Side-chain swaps in a nanobody against a bacterial peptidase A2 domain-containing protein

The target was a bacterial peptidase A2 domain-containing protein, possibly a single domain of it.

Target sequence: MGLFRVEIQVLPAVGDTVKTMSVLVDTGASYLALPGSLLTSLGYRPIDRQRVVFATGEAAVWDVAEVRVRLQGRERTVLAFLTPDGAPQLLGAQTLETFGLGVDPLGKRLIPVDAYLAYCS

Starting nanobody, numbered sequentially rather than by an antibody scheme: EVQLVESGGGLVQTGDSLRLSCAASGSFLGLATTAWFRQAPGKQRELVARVNFAGSIKYADFAKVRFTISRDTAKQTVYLQMSSLRPEDTAVYYCAVGLLFSAYWGQGTQVTVSS

Every structure and outcome here was computed by a structure prediction model, and none was measured at the bench.

Trial 1 was Leu99Arg + Leu100Tyr, both in CDR3. In comparison to the starting design, this binder showed a predicted loss of affinity. Leu99 had rested on the target's Leu3. Leu100 had nestled against the target's Phe54, Trp62, Pro88 and Leu90, with a backbone-to-backbone hydrogen bond to Ala55. The variant could not be placed reliably. A charge or a hydroxyl may have been unwelcome on this greasy surface, but the two swaps were not separated.

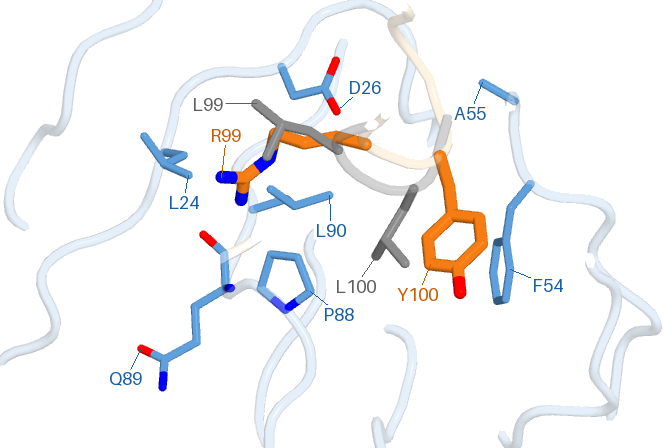
Leu99Arg + Leu100Tyr laid onto the earlier pose near the target's Leu24, Phe54, Pro88 and Leu90, with old side chains gray, new ones orange and target residues blue. Here and below, any dashes link polar atoms that lie close in one sampled model; the text follows the consensus of the predictions, so the two can differ.

Trial 2 was Tyr104Trp in CDR3, and the call was that predicted binding went up. Tyrosine had only grazed the target's Leu3, whereas tryptophan packed against it, probably because the larger ring system reached farther over this nonpolar loop residue. The binder's Leu99 also picked up the target's Pro88. This design became the running best.

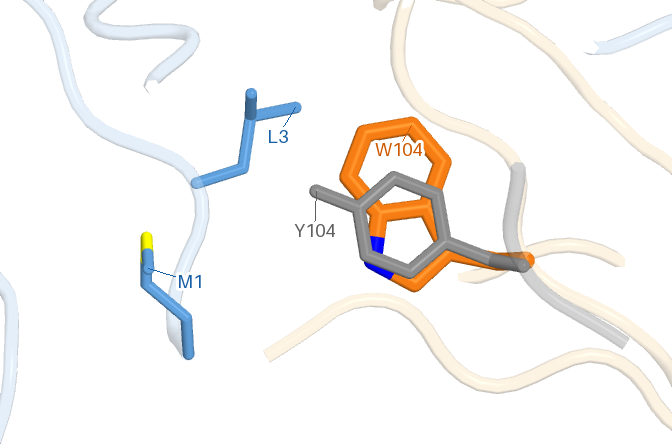
Tyr104Trp beside the target's Met1 and Leu3.

Trial 3 paired a CDR2 swap with one in CDR3. After Phe53Trp + Leu100Phe, the binder was expected to bind more loosely. Phe53 had lain along the target loop containing Pro84, Gly86, Ala87 and Pro88, next to the patch held by Leu100. No dependable pose emerged. Enlarging both side chains may have crowded this version of the interface, and the pair was dropped.

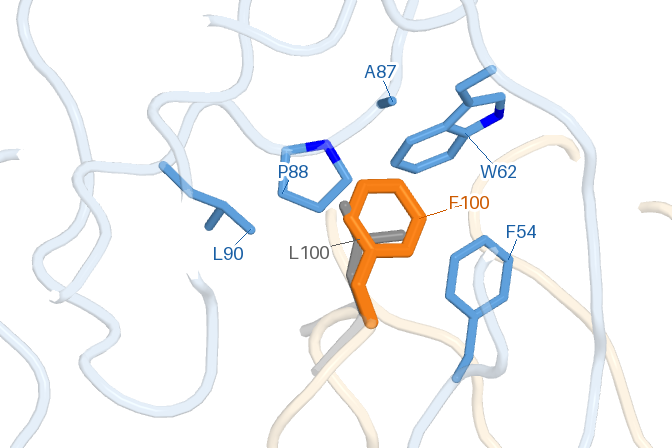
Leu100Phe near the target's Phe54, Trp62, Ala87, Pro88 and Leu90.

In trial 4, the binder carrying Leu100Val showed a large loss of predicted affinity against the running best. Its position on the target became uncertain. Valine is just as nonpolar as leucine but is shorter and branches next to the backbone, so it probably could not span the space between the target's Phe54, Trp62, Pro88 and Leu90.

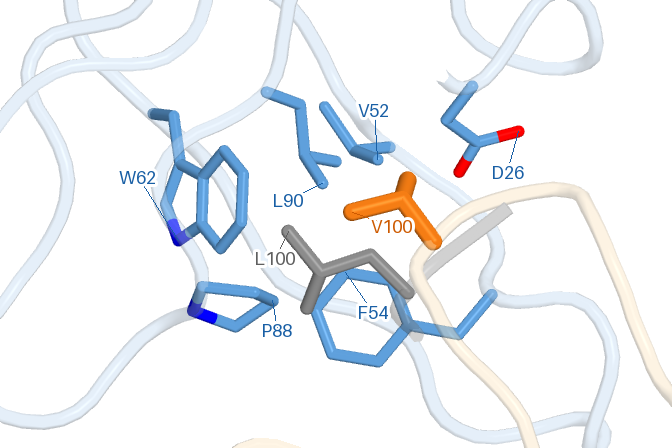
Leu100Val amid the target's Phe54, Trp62, Pro88 and Leu90.

For trial 5, Gly30Gln in CDR1, the computed call was that binding stayed about flat. Neither glycine nor glutamine kept up any contact with the target, so the added amide apparently found no partner. The running best kept Gly30.

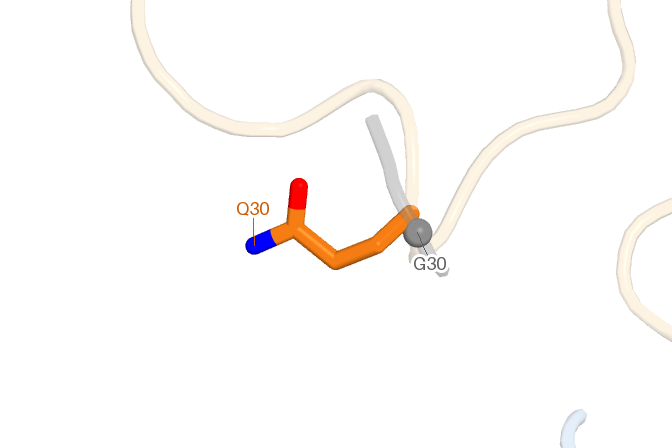
Gly30Gln, with no target residue close enough to be drawn.

In trial 6, after Gly30Gln + Leu100Phe, the binder likely bound more loosely, according to the model. The prediction did not settle on a pose. Since Gly30Gln alone had made little difference, suspicion fell on Leu100Phe, whose rigid ring may have fitted less well than leucine against the target's Phe54 and Trp62 in this background. Neither swap was kept.

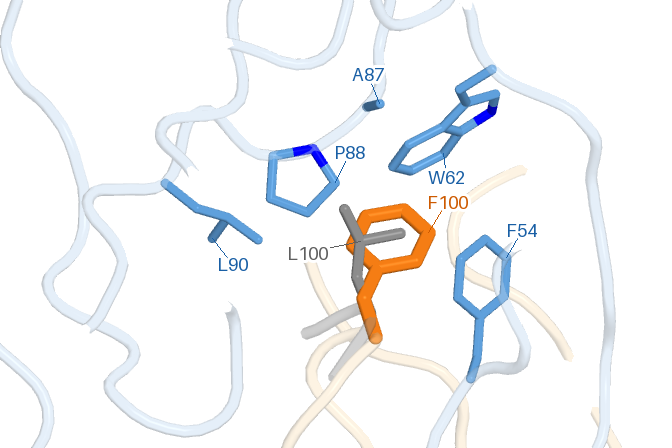
Leu100Phe with the target's Phe54, Trp62, Pro88 and Leu90 around it.

Trial 7 returned to CDR3. Compared with the running best, the binder carrying Leu100His + Ser102Tyr showed a steep drop in modelled affinity. Ser102 had been hydrogen bonded to the target's Asp26, and the variant had no trustworthy pose. Histidine brought polar atoms to a hydrophobic site, while tyrosine held its hydroxyl much farther out than serine, and either could have done the damage.

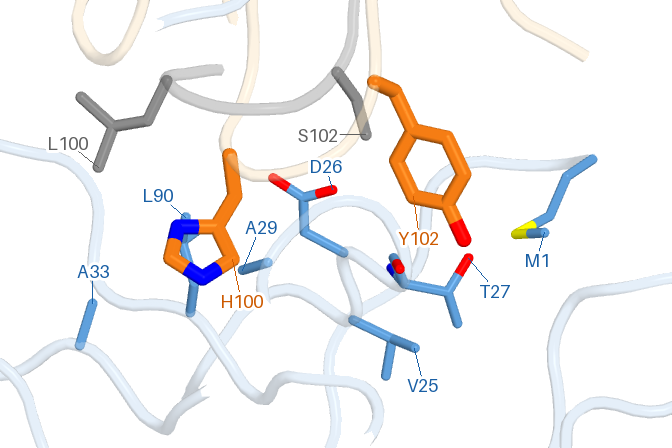
Leu100His + Ser102Tyr laid onto the earlier pose, near the target's Asp26, Thr27, Ala29 and Leu90.

The call for trial 8, Phe53Ile + Leu99Glu, was that predicted binding went far down. The model could not dock this variant with confidence. Isoleucine removed the flat ring that had covered the target loop from Pro84 to Pro88. Glutamate put a negative charge where Leu99 had touched the target's Leu3, Leu24 and Pro88, close to the acidic Asp26. Both were plausible causes.

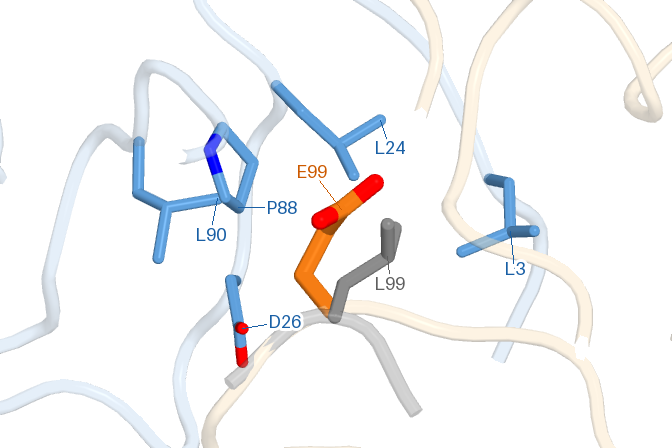
Leu99Glu near the target's Leu3, Leu24, Asp26, Pro88 and Leu90.

After Phe101Ile + Ser102Asn in trial 9, the binder was predicted to bind much more loosely. Phe101 in CDR3 had fitted against the target's Gly28, Ala29, Val52, Phe54 and Phe81, and the variant's placement was unreliable. Isoleucine probably filled that site poorly, and asparagine may not have reproduced serine's hydrogen bond to the target's Asp26. Their shares of the loss stayed unknown.

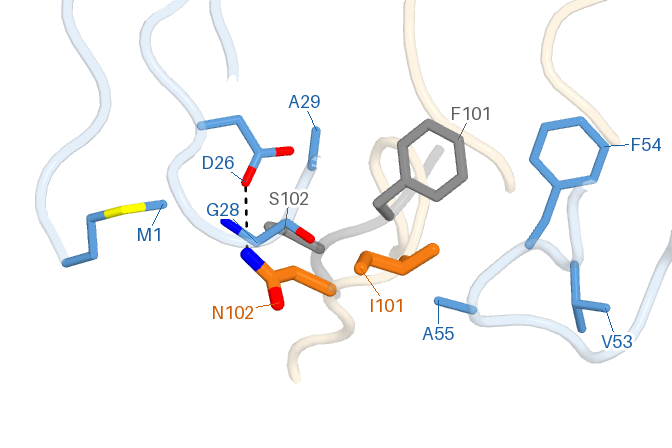
Phe101Ile + Ser102Asn near the target's Asp26, Gly28, Ala29 and Phe54.

In trial 10, the binder carrying Leu31Trp in CDR1 showed lower predicted affinity than the running best. Leucine had just brushed the target's Arg5 and Pro88. With tryptophan there was no convincing pose, so contacts could not explain the result, though a light touch need not mean there is room for a bigger side chain.

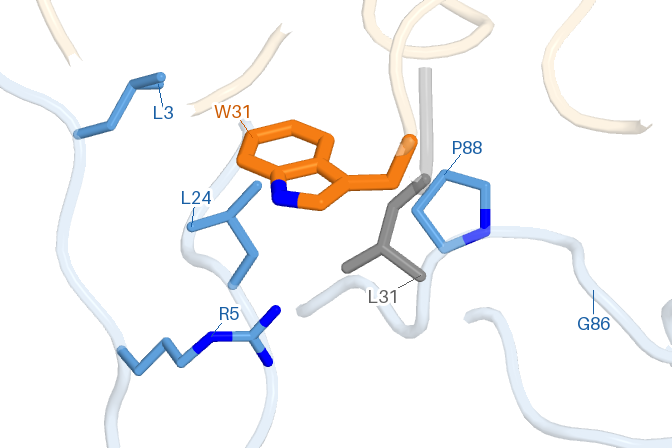
Leu31Trp near the target's Leu3, Arg5, Leu24 and Pro88.

For trial 11, Ser102His, the modelled call was that binding went down. Again the pose was left in doubt. Histidine can donate a hydrogen bond, but its ring may have been too bulky to meet the target's Asp26 as serine did. That reading also fitted the earlier pairs containing tyrosine and asparagine here. Ser102 stayed.

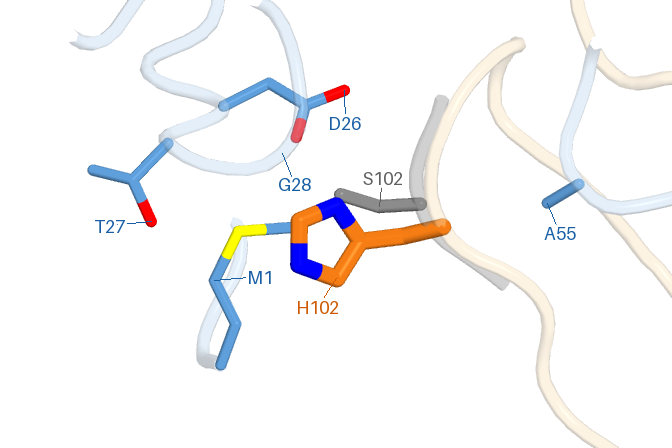
Ser102His near the target's Asp26, Thr27 and Gly28.

Trial 12 changed CDR1 and CDR2 together. After Thr33Phe + Phe53Trp, the binder was expected to bind much more tightly. Thr33 had touched only the target's Thr56, while phenylalanine covered Ala55 as well. Trp53 stayed on the target's Gly86, Ala87 and Pro88 but no longer met Pro84. Elsewhere, the binder's Ala32 reached the target's Pro88 as Leu99 left it, framework Phe37 met the target's Thr56, and the binder's Lys58 met the target's Glu58. Broader cover of both target loops likely helped, and both swaps entered the running best.

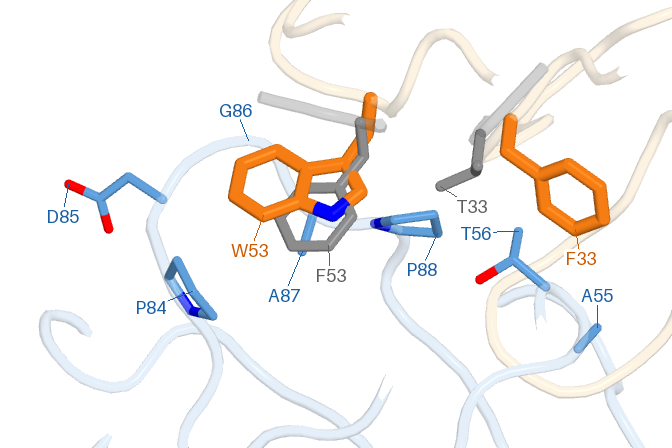
Thr33Phe + Phe53Trp with the target's Ala55, Thr56 and the loop from Pro84 to Pro88.

In trial 13, the binder carrying Phe33Val showed a large predicted loss of affinity relative to the new running best. Valine kept the contact with the target's Thr56 but lost Ala55, resembling the original threonine in both shape and reach. Because Trp53 was still present, this suggested that the ring at position 33 mattered in its own right. Phe33 was retained.

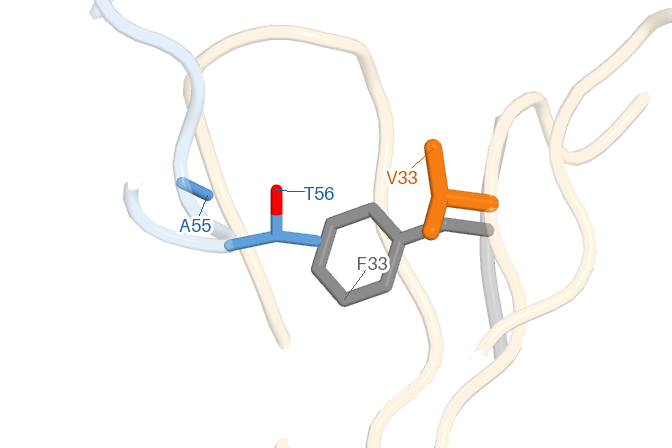
Phe33Val beside the target's Ala55 and Thr56.

The call for trial 14, Leu99Phe + Phe101Leu, was that computed binding fell sharply. Leu101 kept the target's Gly28, Val53 and Phe54, but gave up Ala29, Val52, Phe81, Leu90 and a backbone hydrogen bond to Asp26. Phe99 traded the target's Asp26 for Pro88, while the binder's Trp53 and Leu100 both lost Pro88. New contacts from Trp53 to the target's Phe54 and from Trp104 to its Met1 did not compensate. An underfilled site at 101 and crowding at 99 could each have contributed.

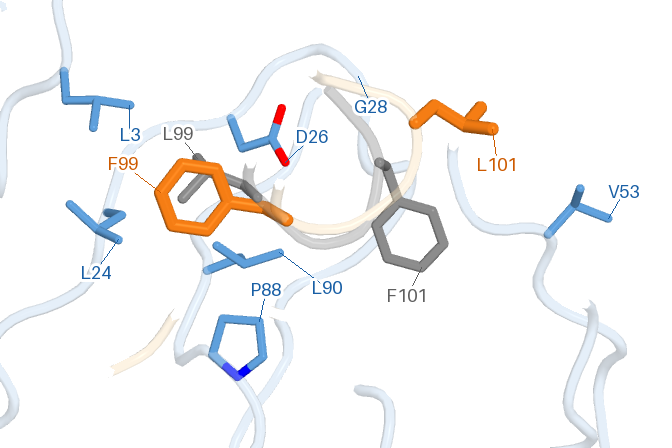
Leu99Phe + Phe101Leu near the target's Leu24, Asp26, Gly28, Val53 and Pro88.

In trial 15, after Ser27Lys + Leu100Phe, the binder was predicted to bind tighter. Ser27 in CDR1 had skimmed the target's Leu3, and lysine made no lasting contact. Phe100 kept the target's Phe54, Trp62 and Pro88 and the backbone bond to Ala55, exchanging Leu90 for Ala87. The binder's Trp53 gained a hydrogen bond to the backbone of the target's Asp85. Leu99 shifted from the target's Leu3 to Pro88, and Phe101 gained Trp62 while losing Leu90 and its bond to Asp26. Given the earlier losses with Leu100Phe, the arrival of Phe33 may have helped the ring fit, although an effect of Lys27 could not be excluded. Both swaps were carried forward.

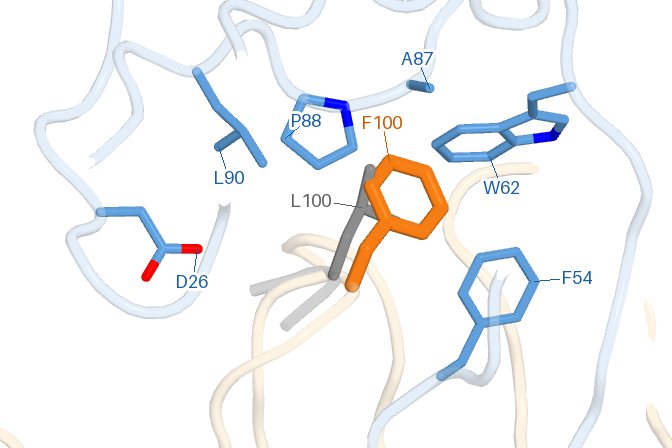
Leu100Phe among the target's Phe54, Trp62, Ala87 and Pro88.

In trial 16, the binder carrying Leu99Phe alone showed far lower modelled affinity than the running best. Phenylalanine kept leucine's contacts with the target's Leu24, Asp26, Pro88 and Leu90 and even added Leu3, so the contacts did not account for the loss. The ring may have been a strained fit, which would also agree with trial 14. Leu99 stayed.

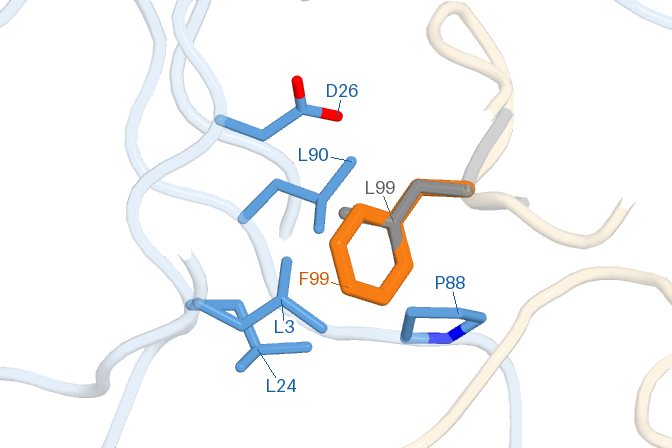
Leu99Phe among the target's Leu3, Leu24, Asp26, Pro88 and Leu90.

For trial 17, Leu29Pro + Gly30Ser in CDR1, the call was that predicted binding went up. Neither old residue had engaged the target consistently. Pro29 now packed against the target's Leu3 and Leu24, and Ser30 hydrogen bonded to its Arg5. The binder's Val2 and Trp104 also reached the target's Met1. Adding proline and removing glycine both restrict a backbone, so together they may have held CDR1 against the target. The pair was kept.

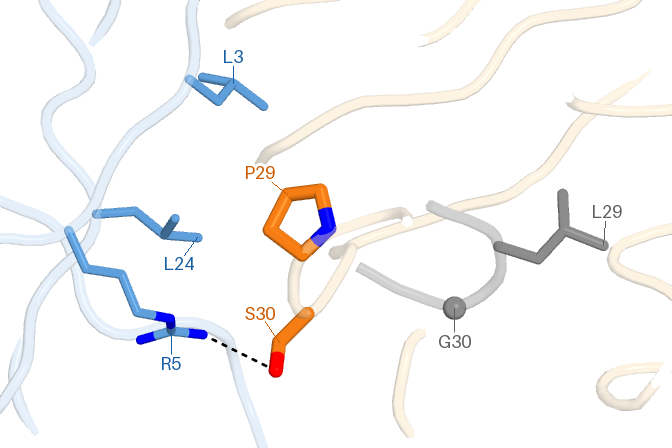
Leu29Pro + Gly30Ser near the target's Leu3, Arg5 and Leu24, with the old binder laid onto the new pose.

That design was the best overall, with a confidently modelled interface and far better predicted binding than the start. It carried Ser27Lys + Leu29Pro + Gly30Ser + Thr33Phe + Phe53Trp + Leu100Phe + Tyr104Trp.

Final sequence: EVQLVESGGGLVQTGDSLRLSCAASGKFPSLAFTAWFRQAPGKQRELVARVNWAGSIKYADFAKVRFTISRDTAKQTVYLQMSSLRPEDTAVYYCAVGLFFSAWWGQGTQVTVSS

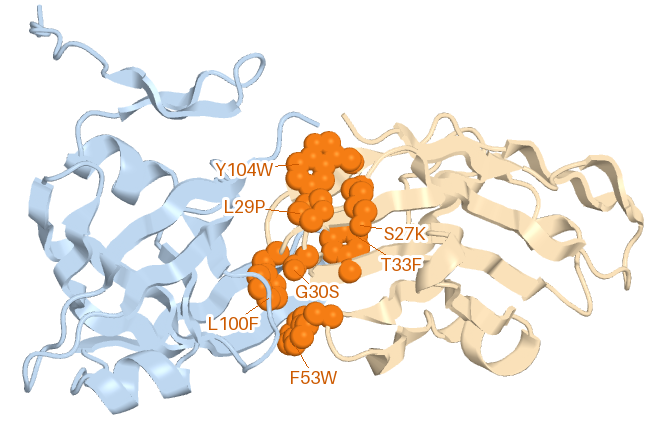
The whole final complex, with the target pale blue, the binder pale orange and the side chains that differ from the start as orange spheres.

For this target, the predictions favored a hydrophobic CDR3 with closely fitted shapes. That meant leucine at binder position 99 against the target's Leu24, Pro88 and Leu90, and phenylalanine at 101 against its Val52, Phe54 and Phe81. Position 100 needed a sizeable nonpolar side chain against the target's Phe54 and Trp62: leucine at first, with phenylalanine favored only alongside Lys27, Phe33 and Trp53. Small, polar Ser102 suited the target's Asp26.

Around that core, the predictions favored aromatic rings on target loops, with the binder's Phe33 over Ala55 and Thr56, Trp53 along Pro84 to Pro88, and Trp104 on Met1 and Leu3. The binder's Pro29 and Ser30, favored as a pair, extended the interface across the target's Leu3, Leu24 and Arg5. The binder's Arg50 formed a salt bridge with the target's Glu58, though no trial tested its worth.

The swaps to avoid, as predicted from single changes, were valine at binder position 33 or 100, phenylalanine at 99, tryptophan at 31 and histidine at 102. Charges at 99, polar rings at 100, aliphatic residues at 53 or 101, and tyrosine or asparagine at 102 also fared poorly, but were seen only in pairs.